# Shaping a nanobody against DksA

The surface covered by the binder in this study was a mostly helical face of the RNA polymerase-binding transcription factor DksA from Planctomycetales. It offered a patch of alanines and leucines bordered by charged and polar side chains, with a loop to one side. The binder was a 114-residue nanobody, which met this face with its framework and its three complementarity-determining regions (CDRs). All structures and binding effects described here were computed, and none was measured.

Target sequence: MPDKQFIATMKQVLLELECELTERLSHDIDAERPGIDSAVGRLSFIDAYQQHEMDLNTRRRSAAQLASVHGALARIEKGNYGICERCGQEIDPERLEYLPETPFCTDCNT

Starting nanobody sequence: QVQLQESGGGLVQAGGSLRLSCAASGSITDSYAMGWYRQAPGKQREFVAISTGRIPIYAGSVKGRFTISRDNAKNTVYLQMNSLEPEDTAVYYCNVENGDPGYWGQGTQVTVSA

Modelled complex:
């Protein structure tokens, strides 16, 4: 069972994650595509195309993680942190230590 | 499984407005990110807007003209597009992310004529 100290520790981890993810998302919003600034040939264009697709994927994953972090912080404030949003059962504390922002227990996270 | 259905696209003259909707089926929680991307003919898909439950994040090209909002009770995200320009012509895709895998809609066409 999570106690008050455990929840306080998880809140601190979540606030650090929030800060990191918010900075990452803000940094990437106005970035030019890599090929715009280059005077290089065909291979540089192919690399720029692939980098753009990777950047979009990274943005989506960071945004998903940030949404989970925001949800977890809200659940801490409401007093129901550690309750699986899908089935309503308690999430194992070991899972919360590994993945503090998770809204789901292991059985529901597939 | 999450399925996404976009609607609200169409043809509009420059300076006009459209409101896109994206309804999600299945289990969506406040912990999911919901957003919009677009792809114009001959171009790569690009980010438009995303909601993570706090202040939304917009691409610089649409900031001040587009507004994302969500109604979590209806599992629906909206994109209000104002002051539309021909450069906004694209297929607009709804996206829902919960880490892995992400979910995408089929897209809705927005065409802005001069």
């Amino acid at each position: 069972m999570p106690d008050k100290q455990f929840i306080a520790t998880m809140k601190q981890v979540l606030l650090e994650l929030e800060c990191e993810l918010t900075e990452r998302l803000s940094h990437d919003i106005d970035a030019e595509r890599p090929g715009i600034d280059s005077a290089v040939g065909r291979l540089s264009f192919i690399d720029a195309y692939q980098q753009h697709e990777m950047d979009l994927n990274t943005r989506r994953r960071s945004a998903a993680q940030l949404a989970s972090v925001h949800g977890a912080l809200a659940r801490i404030e409401k007093g129901n942190y550690g309750i699986c949003e899908r089935c309503g059962q308690e999430i194992d504390p070991e899972r919360l230590e590994y993945l503090p922002e998770t809204p789901f227990c292991t059985d529901c996270n597939t | 499984q999450v399925q996404l259905q976009e609607s609200g696209g169409g043809l509009v003259q420059a300076g006009g407005s459209l409101r896109l909707s994206c309804a999600a089926s299945g289990s969506i929680t406040d912990s999911y990110a919901m957003g919009w991307y677009r792809q114009a003919p001959g171009k790569q898909r690009e980010f438009v807007a995303i909601s993570t439950g706090r202040i939304p994040i917009y691409a610089g090209s649409v900031k001040g003209r587009f507004t994302i909002s969500r109604d979590n009770a209806k599992n629906t995200v909206y994109l209000q597009m104002n002051s539309l320009e021909p450069e906004d012509t694209a297929v607009y895709y709804c996206n829902v992310e919960n880490g892995d895998p992400g979910y995408w809609g089929q897209g809705t066409q927005v065409t802005v004529s001069a």

Residues are numbered sequentially along each chain, without an antibody numbering scheme. Replacements were always made in the binder, and each variant was built on and compared with the baseline, the best design up to that point.

## 1. Ser31Lys

Ser31, in CDR1, formed a hydrogen bond to the target's Arg75 and lay against its Pro103. In summary, the predicted effect of Ser31Lys on binding was downward.

The lysine formed a salt bridge with the target's Glu85 but kept neither of the serine's contacts. The new ion pair apparently did not repay their loss, and the starting design remained the baseline.

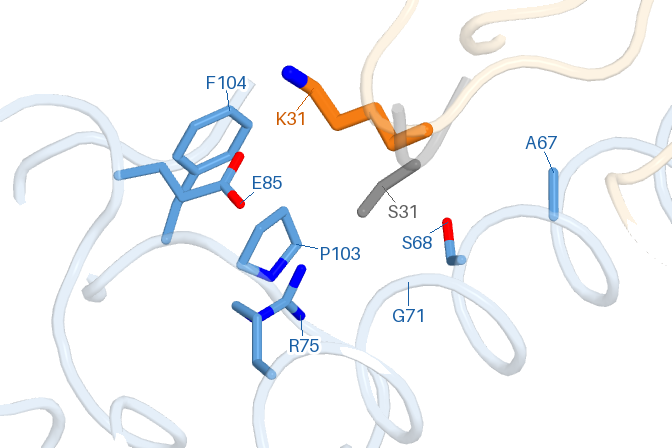
Ser31Lys near the target's Arg75, Glu85 and Pro103, with the old side chain in gray, the new one in orange and target residues in blue. In every panel, a dashed line is a polar contact in that particular model; the text goes by what most predictions agree on, which may be fewer bonds.

## 2. Thr52Ile

Thr52, in CDR2, sat against the target's Ala63, Leu66 and Ala67, while its backbone made a hydrogen bond to His70. With Thr52Ile, the complex was predicted to form far less readily.

No reliable arrangement of the complex emerged, so there were no new contacts to examine. Isoleucine is larger than threonine and lacks its hydroxyl group, and either difference could have mattered. The replacement was discarded.

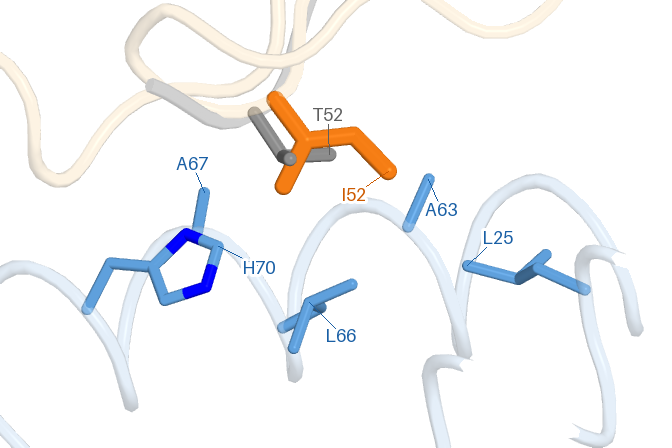
Thr52Ile beside the target's Ala63, Leu66, Ala67 and His70.

## 3. Arg54Lys

Arg54, in CDR2, formed a salt bridge with the target's Glu18 and rested against both that residue and His70. The calculations indicated that Arg54Lys was roughly neutral toward complex formation.

Lysine preserved the salt bridge and the contact with His70. A positive charge on a long, flexible side chain seemed sufficient here. With no clear gain, arginine was retained.

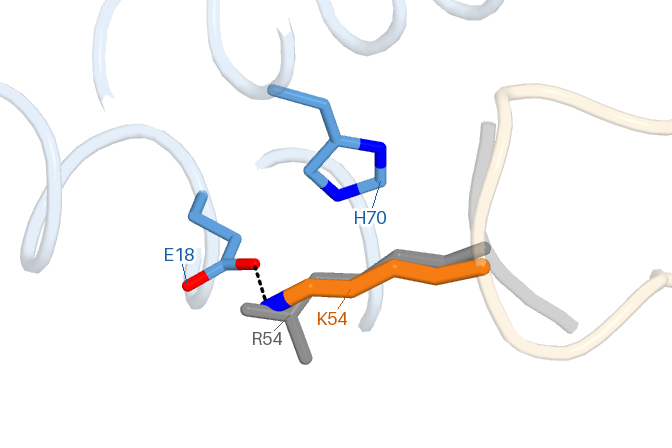
Arg54Lys with the target's Glu18 and His70.

## 4. Ala33Arg

Ala33, in CDR1, lay against the target's Ala63. The Ala33Arg replacement greatly reduced predicted affinity.

The variant could not be placed on the target with confidence. Where two alanines meet, the backbones lie close together, which probably left little room for a long, charged side chain. Alanine stayed.

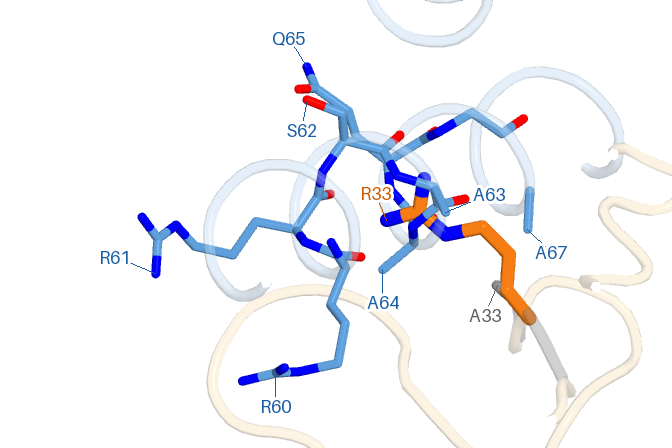
Ala33Arg, superimposed on the baseline pose, beside the target's residues from Arg60 to Ala67.

## 5. Gly53Tyr

Gly53, in CDR2, only grazed the target's His70. The change to Gly53Tyr made the binder's modelled hold on the target looser.

No dependable pose was found, so contacts could not explain the result. Glycine permits backbone angles that other residues resist, and tyrosine may have strained the loop or crowded it. The baseline was unchanged.

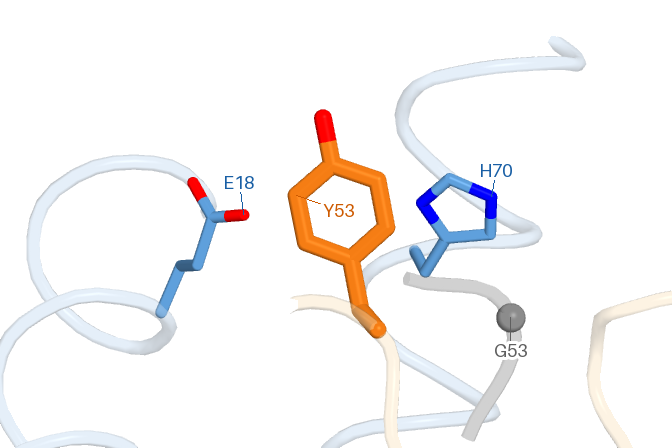
Gly53Tyr near the target's Glu18 and His70.

## 6. Thr52Val

Valine has nearly the shape of threonine, with a methyl group in place of the hydroxyl. Here it replaced the Thr52 that touched the target's Ala63, Leu66, Ala67 and His70. Against the baseline, Thr52Val was predicted to be much the weaker binder.

Again the complex had no reliable pose. Because valine and isoleucine both fared badly, extra bulk alone was an unlikely cause. The shared loss of the hydroxyl was the more plausible one, and threonine was kept.

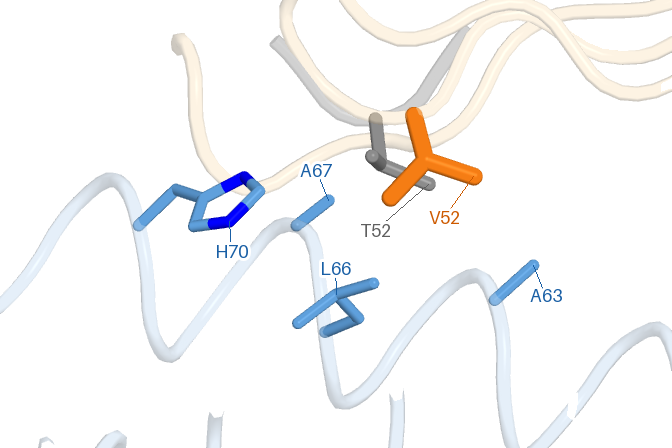
Thr52Val with the target's Ala63, Leu66, Ala67 and His70.

## 7. Glu97Asp

Glu97, in CDR3, made a salt bridge with the target's Arg60 and lay against Arg60 and Ala64. For Glu97Asp, predicted binding moved appreciably in neither direction.

Although shorter by a methylene group, aspartate still paired with Arg60 and touched Ala64. Charge appeared to matter more than exact reach. Glutamate remained in the baseline.

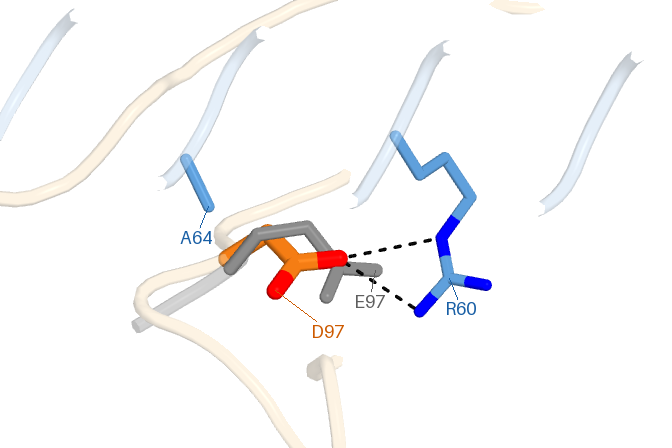
Glu97Asp with the target's Arg60 and Ala64.

## 8. Asp30Gly

Asp30, in CDR1, made only glancing contact with the target's Ala67. Once the binder carried Asp30Gly, the complex was expected to form more readily.

Gly30 itself merely brushed the target's Glu85 and Phe104. Elsewhere, the binder's Ser31 settled against the target's Ala67, and the backbone of the binder's Gly60 gained a hydrogen bond to the target's Asp28. Removing the side chain may have let the nanobody seat itself better, perhaps also sparing it a negative charge near Glu85. This variant became the baseline.

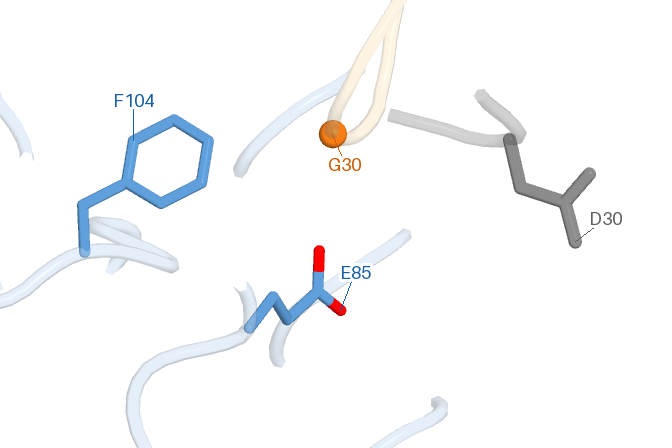
Asp30Gly near the target's Glu85 and Phe104, with the earlier binder superimposed on the variant's pose.

## 9. Ile57Phe

In the new baseline, Ile57 of CDR2 rested on the target's Thr22 and Leu25. The calculations indicated that Ile57Phe favored complex formation.

Phenylalanine kept those contacts and extended to the target's Ser26, Ile29 and Leu66. The binder's Phe47 also gained contact with Ile29, and its Ile55 with the target's His70. The two contacts gained elsewhere with Asp30Gly disappeared, as did the packing of the binder's Arg54 against Glu18. The broad ring probably outweighed these losses by covering more of a largely nonpolar patch. Phe57 joined Gly30 in the baseline.

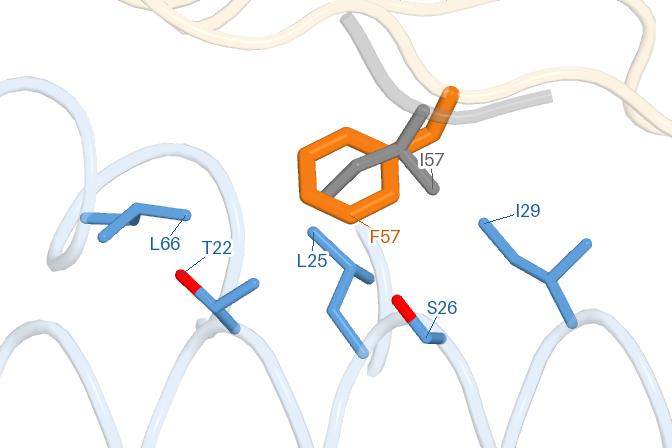
Ile57Phe among the target's Thr22, Leu25, Ser26, Ile29 and Leu66.

## 10. Gly99Pro

Gly99, in CDR3, had no persistent contact with the target. The Gly99Pro replacement lowered predicted affinity.

The binder adopted a different pose, in which proline just reached the target's Arg86 and Phe104. Exchanging the most flexible residue for the most constrained may have reshaped CDR3, so that even a position off the interface affected the fit. Glycine was retained.

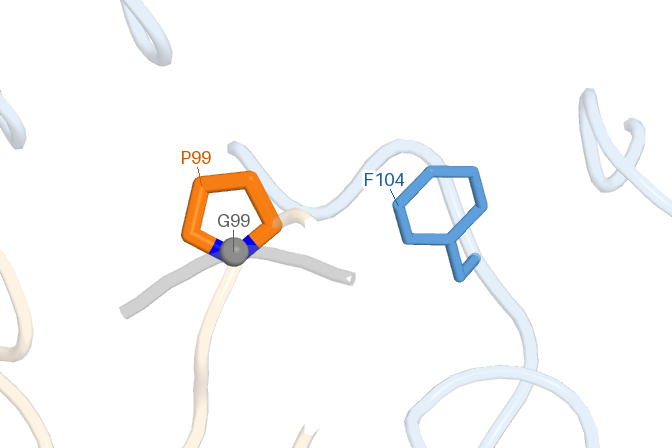
Gly99Pro near the target's Phe104, with the earlier binder superimposed on the variant's pose.

## 11. Asp100Pro

Asp100, the next residue in CDR3, formed a salt bridge with the target's Arg61. With the change to Asp100Pro, the computed hold on the target became much looser.

Proline made no lasting contact, and the pose again changed. The replacement removed a charge and restricted the backbone at once, and either could have been responsible. It was not carried forward.

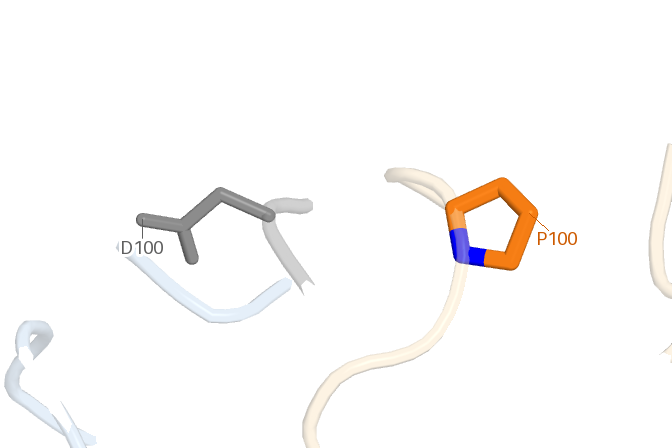
Asp100Pro, with the earlier binder superimposed on the variant's pose and no target residue near enough to be drawn.

## 12. Phe57Leu

The ring of Phe57 spanned the target's Thr22, Leu25, Ser26, Ile29 and Leu66. Compared with the baseline, Phe57Leu was predicted to be by far the weaker binder.

Leucine reached only Leu25 and Ile29, and the binder's Ile55 lost its contact with His70. Nonpolar character alone was apparently insufficient, since the smaller side chain left part of the patch uncovered. Phenylalanine stayed.

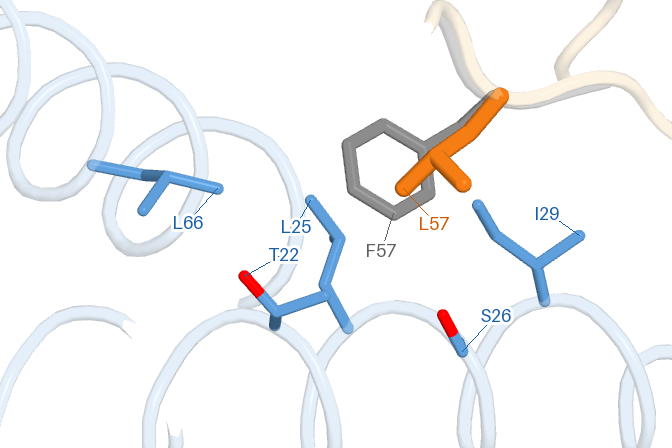
Phe57Leu among the target's Thr22, Leu25, Ser26, Ile29 and Leu66.

## 13. Ala33Leu and Glu97Pro

This variant replaced both Ala33, which faced the target's Ala63, and Glu97, which lay against Arg60 and formed a salt bridge with it. Taken together, the two sent predicted binding sharply downward.

No trustworthy pose was obtained. Leucine may have crowded the site, as suspected for arginine, while proline removed the charge that paired with Arg60. Neither replacement was tested alone, so the loss could not be assigned to either. Both were discarded.

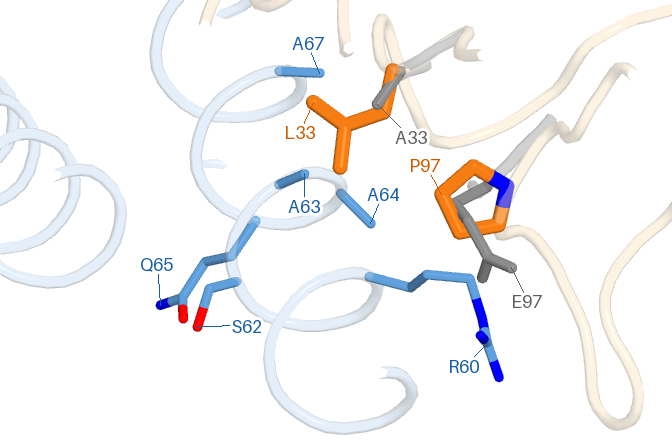
Ala33Leu and Glu97Pro, superimposed on the baseline pose, near the target's Arg60, Ala63, Ala64 and Ala67.

## 14. Gly30Arg

Gly30 now lightly touched the target's Glu85, Pro103 and Phe104. With Gly30Arg, the complex was expected to form less readily.

The arginine lay close to the like charge of the target's Lys78, and the binder's Thr29 lost a hydrogen bond to Arg86. Repulsion may have contributed, but glycine had also outperformed the negatively charged aspartate. The simplest inference was that this position favored a small, flexible residue, and glycine was kept.

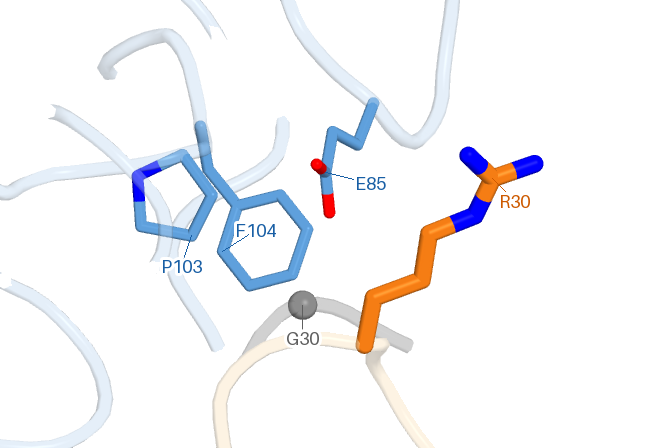
Gly30Arg near the target's Glu85, Pro103 and Phe104.

## 15. Phe57Val

Valine was next put in place of Phe57, the residue covering the target's Thr22, Leu25, Ser26, Ile29 and Leu66. The calculations indicated that Phe57Val disfavored complex formation.

Valine touched only Leu25 and Ser26. The binder also lost the contacts of Thr29 with Arg86, Phe47 with Ile29, and Ile55 with His70. In exchange, its Gln44 gained a hydrogen bond to Glu53, its Arg54 packed against Glu18, and its Glu97 reached Ala64. These gains may explain why the penalty was milder than for the larger leucine. Every aliphatic residue tried here fell short of phenylalanine, which remained.

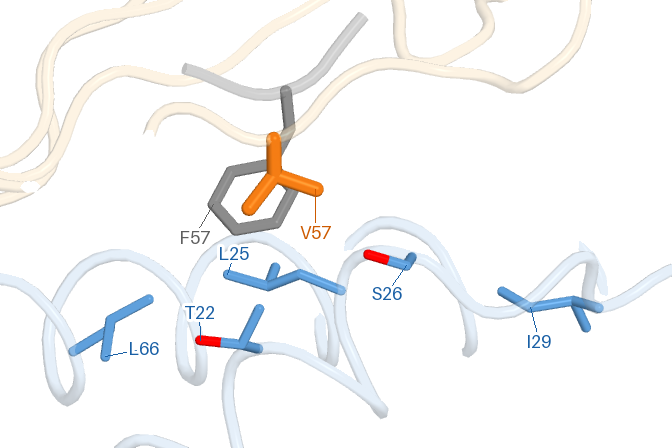
Phe57Val among the target's Thr22, Leu25, Ser26, Ile29 and Leu66.

## 16. Tyr32Trp and Pro101Ser

Tyr32, in CDR1, only skimmed the target's Ala67, and Pro101, in CDR3, had no stable contact with the target. Together, Tyr32Trp and Pro101Ser enhanced predicted affinity.

Tryptophan likewise skimmed Ala67, and serine made no stable contact, so the contacts did not explain the gain. A change in loop shape or flexibility was possible, but neither replacement could be credited separately. Both were carried forward.

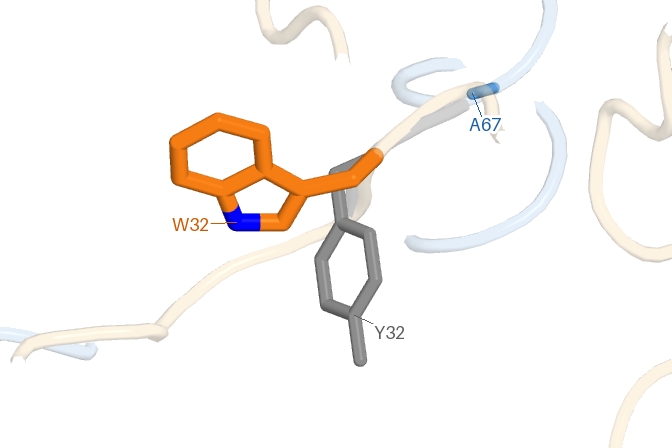
Tyr32Trp beside the target's Ala67.

## The resulting design

The best design combined Asp30Gly, Tyr32Trp, Ile57Phe and Pro101Ser. It was predicted to bind far better than the starting nanobody, although its modelled interface was only moderately certain.

Final nanobody sequence: QVQLQESGGGLVQAGGSLRLSCAASGSITGSWAMGWYRQAPGKQREFVAISTGRIPFYAGSVKGRFTISRDNAKNTVYLQMNSLEPEDTAVYYCNVENGDSGYWGQGTQVTVSA

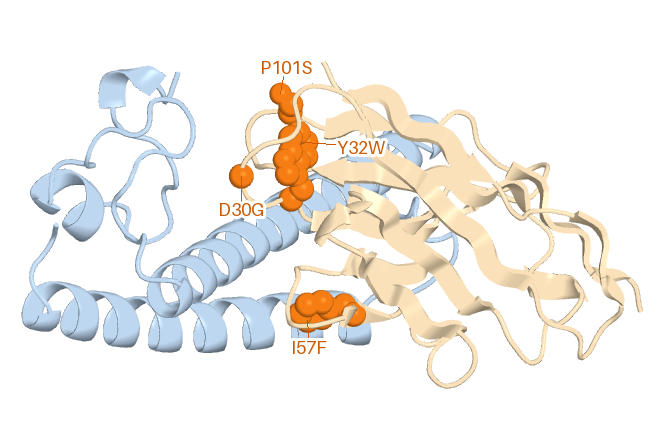
The whole final complex, with the target in pale blue, the binder in pale orange and the side chains that differ from the start as orange spheres.

## What this target wants from a binder

The predictions favored close coverage of the nonpolar helical surface. At binder position 57, phenylalanine suited the target's Thr22, Leu25, Ile29 and Leu66 better than isoleucine, leucine or valine did. Against the target's Ala63, they favored keeping the small Ala33 and Thr52. In the final model, Thr52 made hydrogen bonds to His70 through both backbone and side chain, consistent with a need for its hydroxyl.

The charged contacts were more tolerant. Arginine or lysine at position 54 paired with the target's Glu18, and glutamate or aspartate at position 97 paired with Arg60. In the loops, the predictions favored glycine at positions 30, 53 and 99, Ser31 and Asp100, and Trp32 with Ser101 as a pair. The backbone of Gly30 ended up hydrogen-bonded to the target's Glu85.

The framework also carried part of the modelled interface, although no replacement tested it. The binder's Tyr37 and Trp104 lay against Arg60, Phe47 against Ile29 and Arg59, and Gln44 against Ile36, Tyr49 and His52. The backbone of its Arg45 bonded to His52, and its Lys63 paired with the target's Asp30.

The predictions argued against bulky residues at binder positions 33 and 53, purely nonpolar ones at 52, charged ones at 30, lysine at 31, and proline at 99 or 100.